User: The target is a NUDIX domain-containing protein from Cellulomonas, and the binder is a 78-residue minibinder.

Target sequence: MPHVTNPQRGVRVSAHVLCLERGRALLTRRRGSHGLAWTLPGGPLDFGEGPADAARREVLQSTGFVVEVGALLGVDSSRGSGTAPIGRRGPTDLHLLKVVYAARVMGNLVVDDVTAWGSGAEWVDLGSLMDGRRVELVDTALAWAWSAVPV

Starting binder: MTLEEYIKELKKEKEKTKELVKEYREKIAKSGGEEAEKLKAELAYLEIYLDMDESLEIFLKNPKAREFAKKVLKKREQ

A model of the two together, with the target as the first chain:
């Protein structure tokens, strides 16, 4: 009789940026169940790394853009199932913390290797974004940006 | 808070931030060394907010964006 394995549980933290300029957001593509969807640039923290530093590093590595990281907009907390990382067993039950900062593009670097041509980073008009496929984090971050205006 | 009241506050915040950016640039031009670097760090922060405010203002010209904003404002009041 096959064993029913318990999902491995873990907490994963990633850091992302919301860069808004002239009514556009800097976004990347993520493959989803219905094709490509817009998402916020960013990625996982390295061990011992502060989340603002992680955001800066991951944005540079994944998009080629150099960003200045500003205020924390919020932290998204969600649960999901996923494929186990290399070296782990079975399905996972992940608690995902996604830290999102306001940020500004300061410049970009042309990466000489093959990875640069696959980044997919684009400035997307916010009006067009409302008609486009996007991950929930994009809407969450925009809502935080609206909530940040003092009343 | 109504969407129209929010837009009014957003414009007010944008103008305040513009004035602060101007003041910081003037102070930086008159300073040097560690003081200038500190002021530049603060200016970078303000420029992020100014870009954000300007973009949100542009975005709110879009009807779907206005509906999205109304939902955000409604949740904020709870």
């Amino acid at each position: 009789m096959p064993h029913v394995t318990n999902p491995q549980r873990g907490v994963r933290v990633s850091a992302h940026v919301l860069c808004l300029e002239r009514g556009r957001a800097l976004l990347t593509r993520r493959r989803g169940s219905h094709g490509l969807a817009w998402t916020l640039p960013g990625g996982p923290l390295d061990f011992g790394e502060g989340p603002a530093d992680a955001a800066r590093r991951e944005v540079l590595q994944s998009t080629g853009f150099v960003v200045e990281v500003g205020a924390l907009l919020g932290v998204d907390s969600s649960r999901g199932s996923g494929t186990a990382p290399i070296g782990r067993r079975g399905p996972t039950d992940l608690h995902l913390l996604k830290v999102v900062y306001a940020a500004r593009v300061m410049g970009n670097l042309v990466v000489d290797d093959v990875t640069a041509w696959g980044s997919g980073a684009e400035w997307v008009d916010l009006g067009s974004l409302m008609d486009g496929r996007r991950v929930e984090l994009v809407d969450t971050a925009l809502a935080w940006a609206w909530s940040a205006v003092p009343v | 808070m109504t969407l129209e009241e929010y837009i009014k506050e957003l414009k007010k915040e944008k103008e305040k931030t513009k004035e602060l950016v101007k003041e910081y640039r003037e102070k930086i031009a008159k300073s040097g060394g560690e003081e200038a670097e500190k002021l530049k760090a603060e200016l970078a922060y303000l420029e992020i907010y100014l870009d954000m405010d300007e973009s949100l203002e542009i975005f709110l010209k879009n009807p779907k964006a206005r509906e999205f904003a109304k939902k955000v404002l409604k949740k904020r009041e709870q």

Where does the binder sit?

Model: Its three helices cover a largely hydrophobic patch around target W146 and M130, extending to the turn at target R22 and G23, the strand bearing target R104, and the target's C-terminal tail. All structures and outcomes here are computed, and none has been confirmed by experiment.

User: What does M52->I do in the binder's second helix?

Model: It is predicted to be neutral, so the starting design stays. Methionine touches target A145, whereas isoleucine meets target L20, apparently an even trade of hydrophobic contacts.

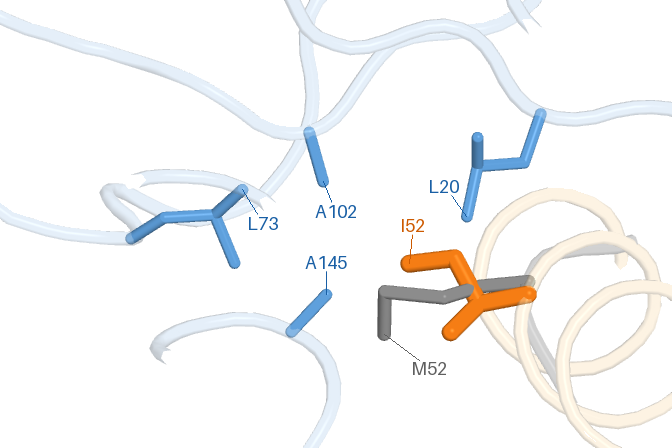
M52->I near target L20 and A145, with the old side chain gray, the new one orange and target residues blue. The close-ups each come from a single predicted structure, whose polar contacts are dashed; only those that persist from model to model count as bonds in the text.

User: And K64->H, in the third helix?

Model: That design ranks lower and is dropped. Both side chains lie against target M130, but lysine's salt bridge to target D131 becomes a hydrogen bond. Histidine, mostly uncharged, is probably a poorer partner for the carboxylate.

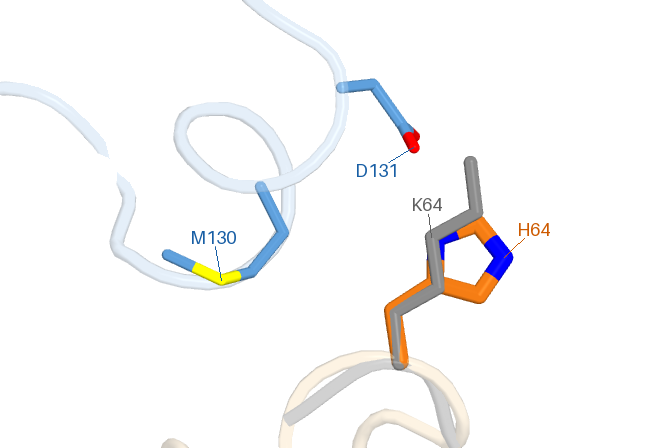
K64->H beside target M130 and D131.

User: What about A44->L with A69->V?

Model: Predicted affinity increases, making this the best design so far. In the second helix, leucine keeps alanine's contact with target E68 and also reaches target R104, while binder position 69 loses steady contact with target W146. Leucine's longer reach may help, but neither mutation is tested alone.

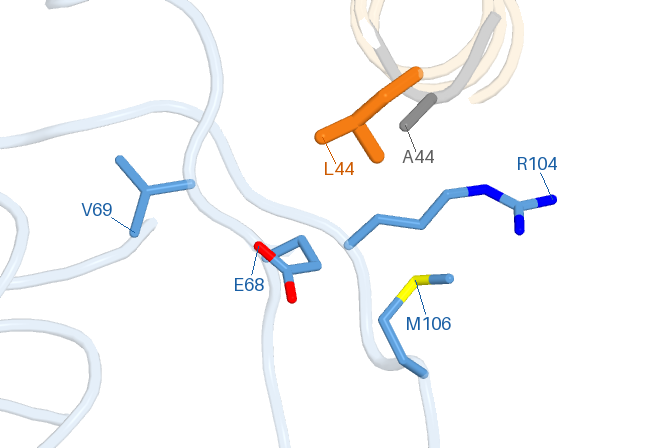
A44->L near target E68 and R104.

User: On that background, what do I48->V, S55->Y and L56->M do?

Model: The design ranks far lower and is discarded. Beforehand, these second-helix residues are all engaged: I48 lies along target A102 to R104, S55 hydrogen-bonds to the target backbone from E21 to G23, and L56 touches target W146. The variant cannot be placed reliably, so it is only a guess that tyrosine is too bulky for the turn.

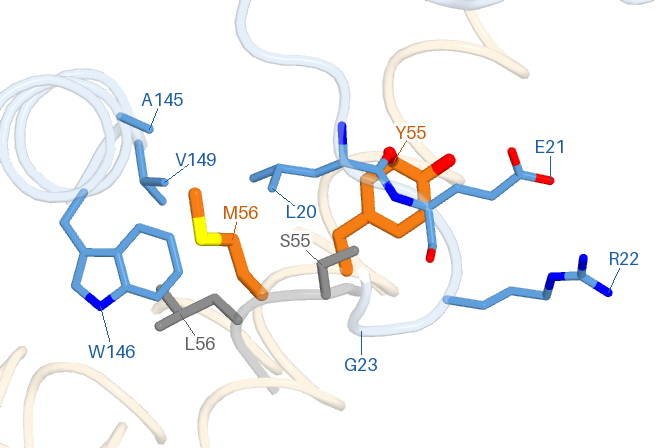
S55->Y and L56->M with target L20 to G23 and W146.

User: What if the only mutation is S55->T?

Model: It is predicted to be tolerated, with no real gain, and is not kept. Threonine retains a hydroxyl and the same backbone hydrogen bonds, still touches target L20, and also nestles against target G23.

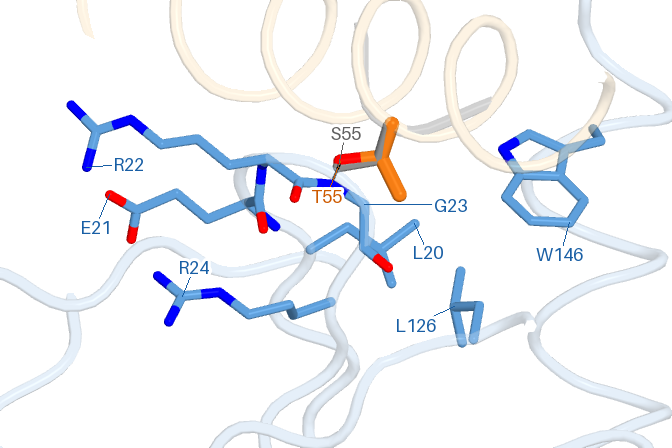
S55->T beside target L20, E21, R22 and G23.

User: How do L10->I, L44->Q and I48->T fare?

Model: Predicted affinity decreases, so none is carried forward. Binder position 10, in the first helix, loses its hold on target V149, and Q44 keeps target E68 but no longer reaches target R104. Binder T48 covers the same strand as isoleucine with a more polar surface. Poorer hydrophobic packing is a plausible shared cause.

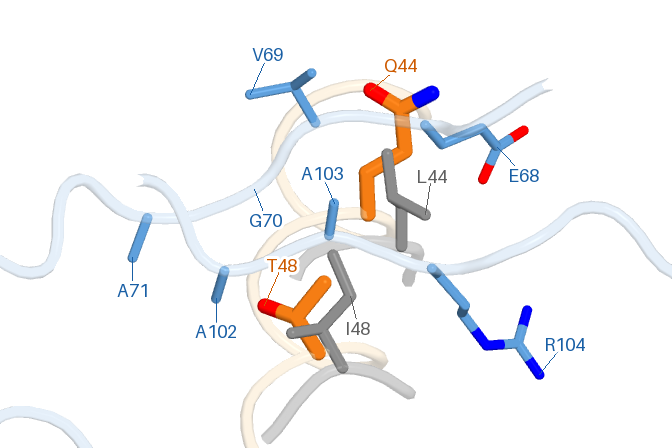
I48->T and L44->Q near target E68 and A102 to R104.

User: And L56->A with A65->D?

Model: The pair is predicted to be severely damaging and is rejected. Binder L56 had rested on target W146, while A65, in the third helix, had no steady target contact. No dependable binding mode emerges, so the cause could be the smaller side chain, the new charge or both.

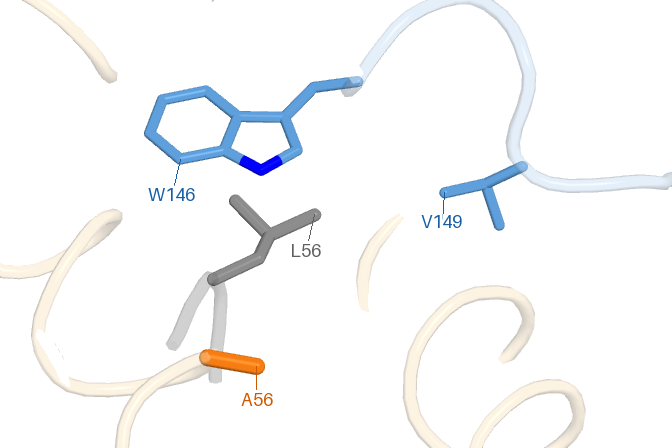
L56->A near target W146 and V149, with the variant laid onto the earlier design's pose.

User: What happens with Y6->F and S55->L?

Model: This design ranks far lower, and the best design so far stands. Both mutations remove a hydroxyl. In the first helix, position 6 loses its hydrogen bond to the backbone of target W146 and shifts from target V149 to V151. Binder L55 touches target L20, G23 and L126 but makes none of serine's hydrogen bonds. The lost polar anchors probably matter, though their shares cannot be separated.

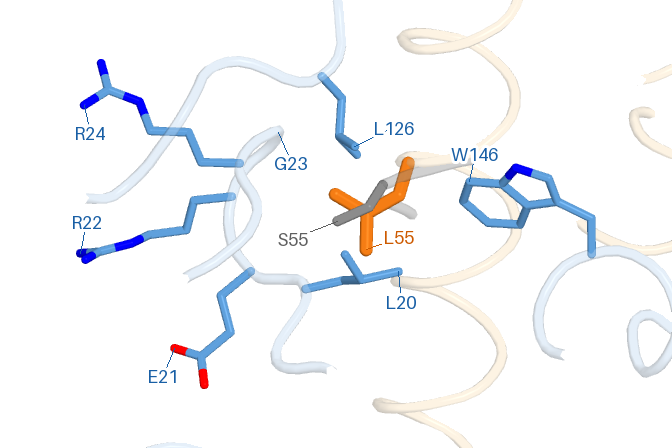
S55->L among target L20 to G23 and L126.

User: What about Y49->Q, M52->I and S55->T together?

Model: The combination is predicted to be beneficial, and all three are carried forward. Binder position 52 moves from target L20 to A145 on this background, and T55 keeps the backbone hydrogen bonds while adding packing against target G23. Binder position 49 has no steady target contact before or after. Since the other two mutations were neutral singly, Y49->Q or the combination may be responsible; the contacts do not explain it.

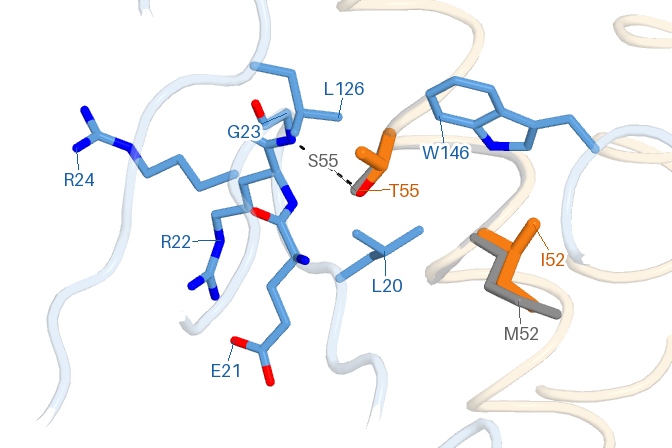
S55->T and M52->I with target L20 to G23 and W146.

User: Does K16->A change anything?

Model: Predicted affinity is essentially unchanged, and lysine stays. Neither side chain at this first-helix position steadily engages the target.

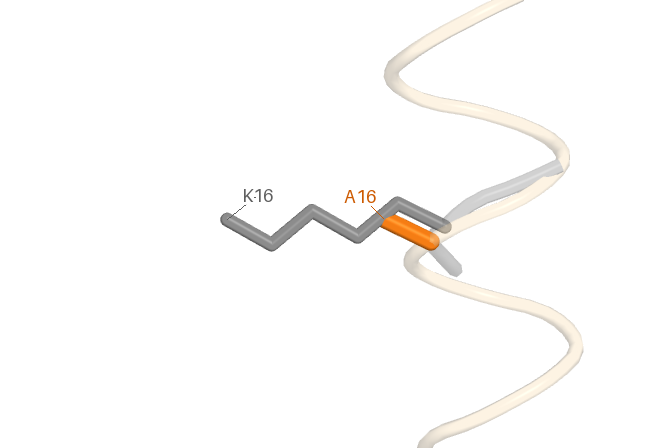
K16->A, with no target residue close enough to be drawn.

User: How about L56->M with I58->M?

Model: They are predicted to be deleterious and are left out. Binder position 56 still meets target W146, and position 58 still meets target R22 and G23, so the contacts offer no clear reason. Flexible methionines may cost more to hold in place than the branched residues they replace.

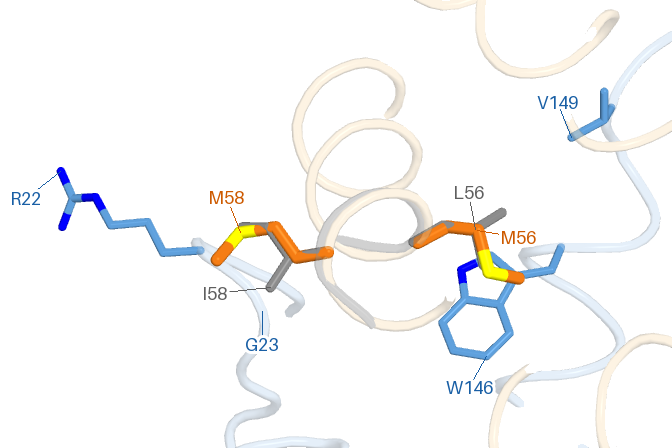
I58->M and L56->M near target R22, G23 and W146.

User: And V72->I, in the third helix?

Model: It ranks higher and becomes the best design so far. Valine touches target A143 and S147, whereas isoleucine spans target D139, L142, A143 and W146. One extra carbon seems to fill the space along this target helix better, even though binder R76 loses a hydrogen bond to the target's tail.

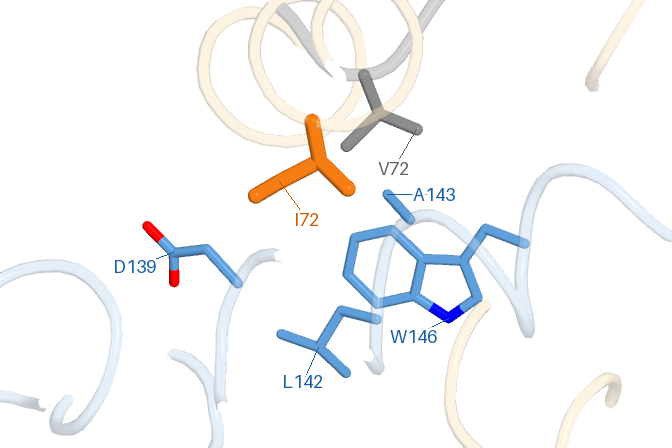
V72->I against target D139, L142, A143 and W146, with the old binder laid onto the new pose.

User: What do E9->L and I52->P do?

Model: Predicted affinity decreases sharply, and neither is kept. Binder E9 had only grazed target V149 and P150, while I52 had sat against target L20 and A145. The variant has no trustworthy placement. Proline, lacking a backbone NH, may disrupt the second helix, although the pair does not isolate it.

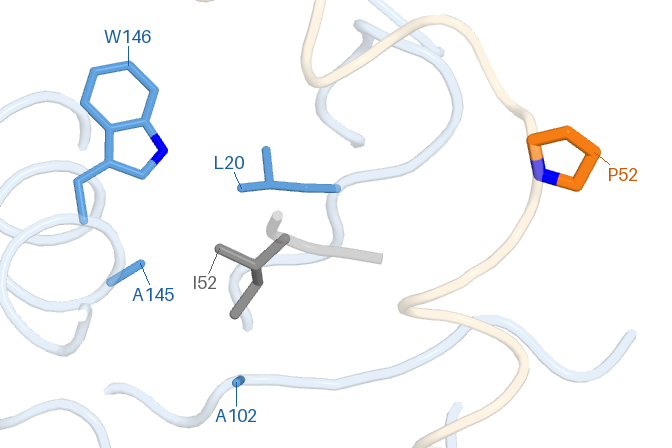
I52->P near target L20 and A145, with the variant laid onto the earlier design's pose.

User: What about A65->E alone?

Model: It ranks lower, so alanine remains. Alanine just brushes target M130, whereas glutamate presses against it, and elsewhere binder Y6 loses its hydrogen bond to target W146. An acid may be unwelcome beside that hydrophobic methionine, which would also fit the design containing A65->D.

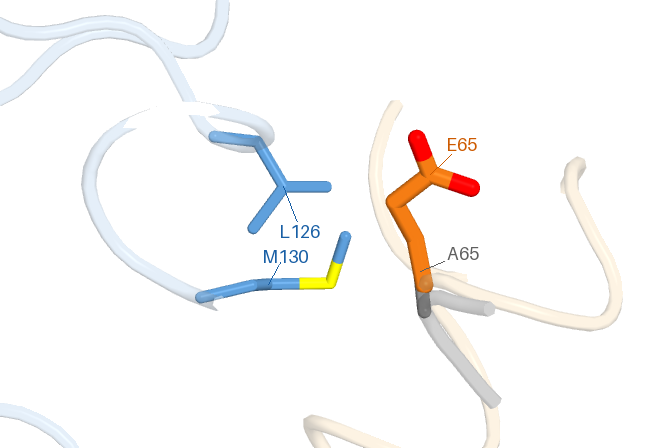
A65->E beside target L126 and M130.

User: And F59->M with V69->W?

Model: These are predicted to be strongly deleterious and are dropped. Binder F59 spans target L126, G127, M130 and W146, of which methionine keeps only L126 and W146. Binder V69 by now rests on target W146, yet the larger tryptophan hardly reaches it. Either mutation could be loosening the hydrophobic center of the interface.

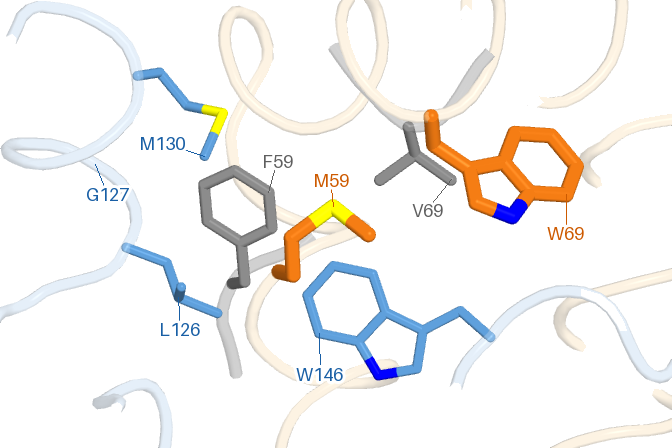
F59->M and V69->W around target L126, G127, M130 and W146.

User: How do D51->E and V69->M fare?

Model: The design ranks lower and is set aside. Binder D51 forms a salt bridge with target R104, but the longer glutamate lies against target E21 instead. Binder M69 still touches target W146. The lost salt bridge is the likelier cause, though it is not isolated.

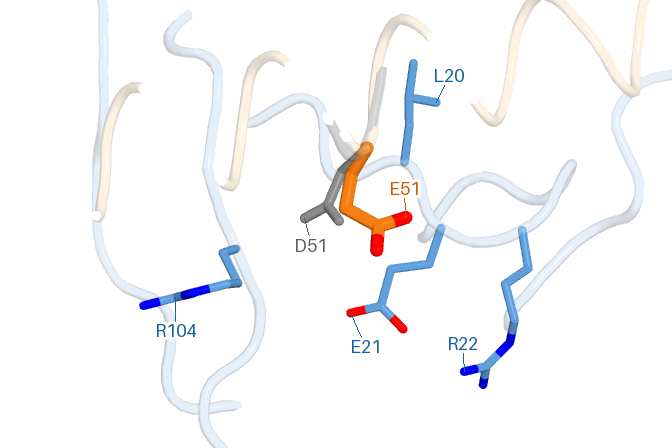
D51->E near target E21 and R104.

User: What about Y6->Q, Y45->I and T55->S?

Model: Predicted affinity decreases, so they are not adopted. Binder Q6 still touches target W146 but loses the backbone hydrogen bond and the contact with target V149. Binder I45 leaves target G70 and A71, which tyrosine had covered. Serine still hydrogen-bonds to the turn and earlier ranked level with threonine, which points toward the lost tyrosines.

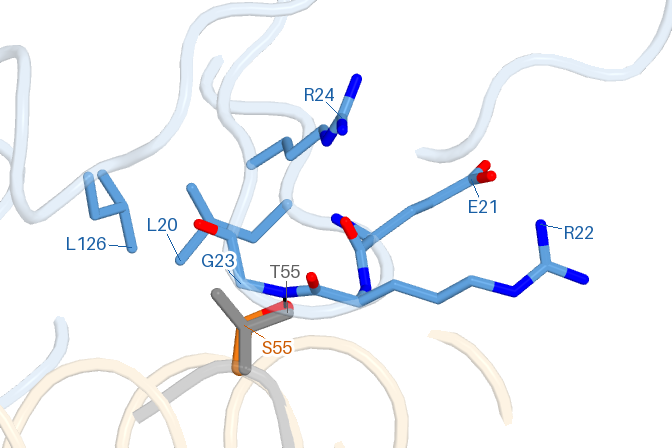
T55->S beside target L20 to G23 and L126.

User: Which design is best overall?

Model: The one carrying A44->L, Y49->Q, M52->I, S55->T, A69->V and V72->I. It ranks far higher than the start, and its interface is predicted with confidence.

Final binder: MTLEEYIKELKKEKEKTKELVKEYREKIAKSGGEEAEKLKAELLYLEIQLDIDETLEIFLKNPKAREFVKKILKKREQ

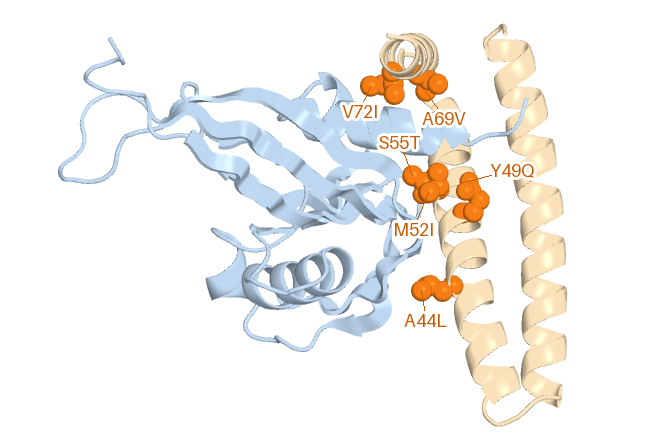
The final complex, with the target pale blue, the binder pale orange and side chains that differ from the start as orange spheres.

User: What does this target want from a binder?

Model: The predictions favor hydrophobic side chains around target W146, supplied by binder L56, F59, F68, V69 and I72, with isoleucine at 72 the only gain traced to a single mutation. Binder L44, Y45 and I48 extend the packing across the target's strands.

They also favor well-placed polar groups: serine or threonine at binder position 55 and tyrosine at 6 for backbone hydrogen bonds, aspartate at 51 for target R104, and lysine at 64 for target D131.

They disfavor an acid at binder position 65. Judging only from combined mutations, they also argue against bulky residues at 55, proline at 52, and replacing binder L56 or F59.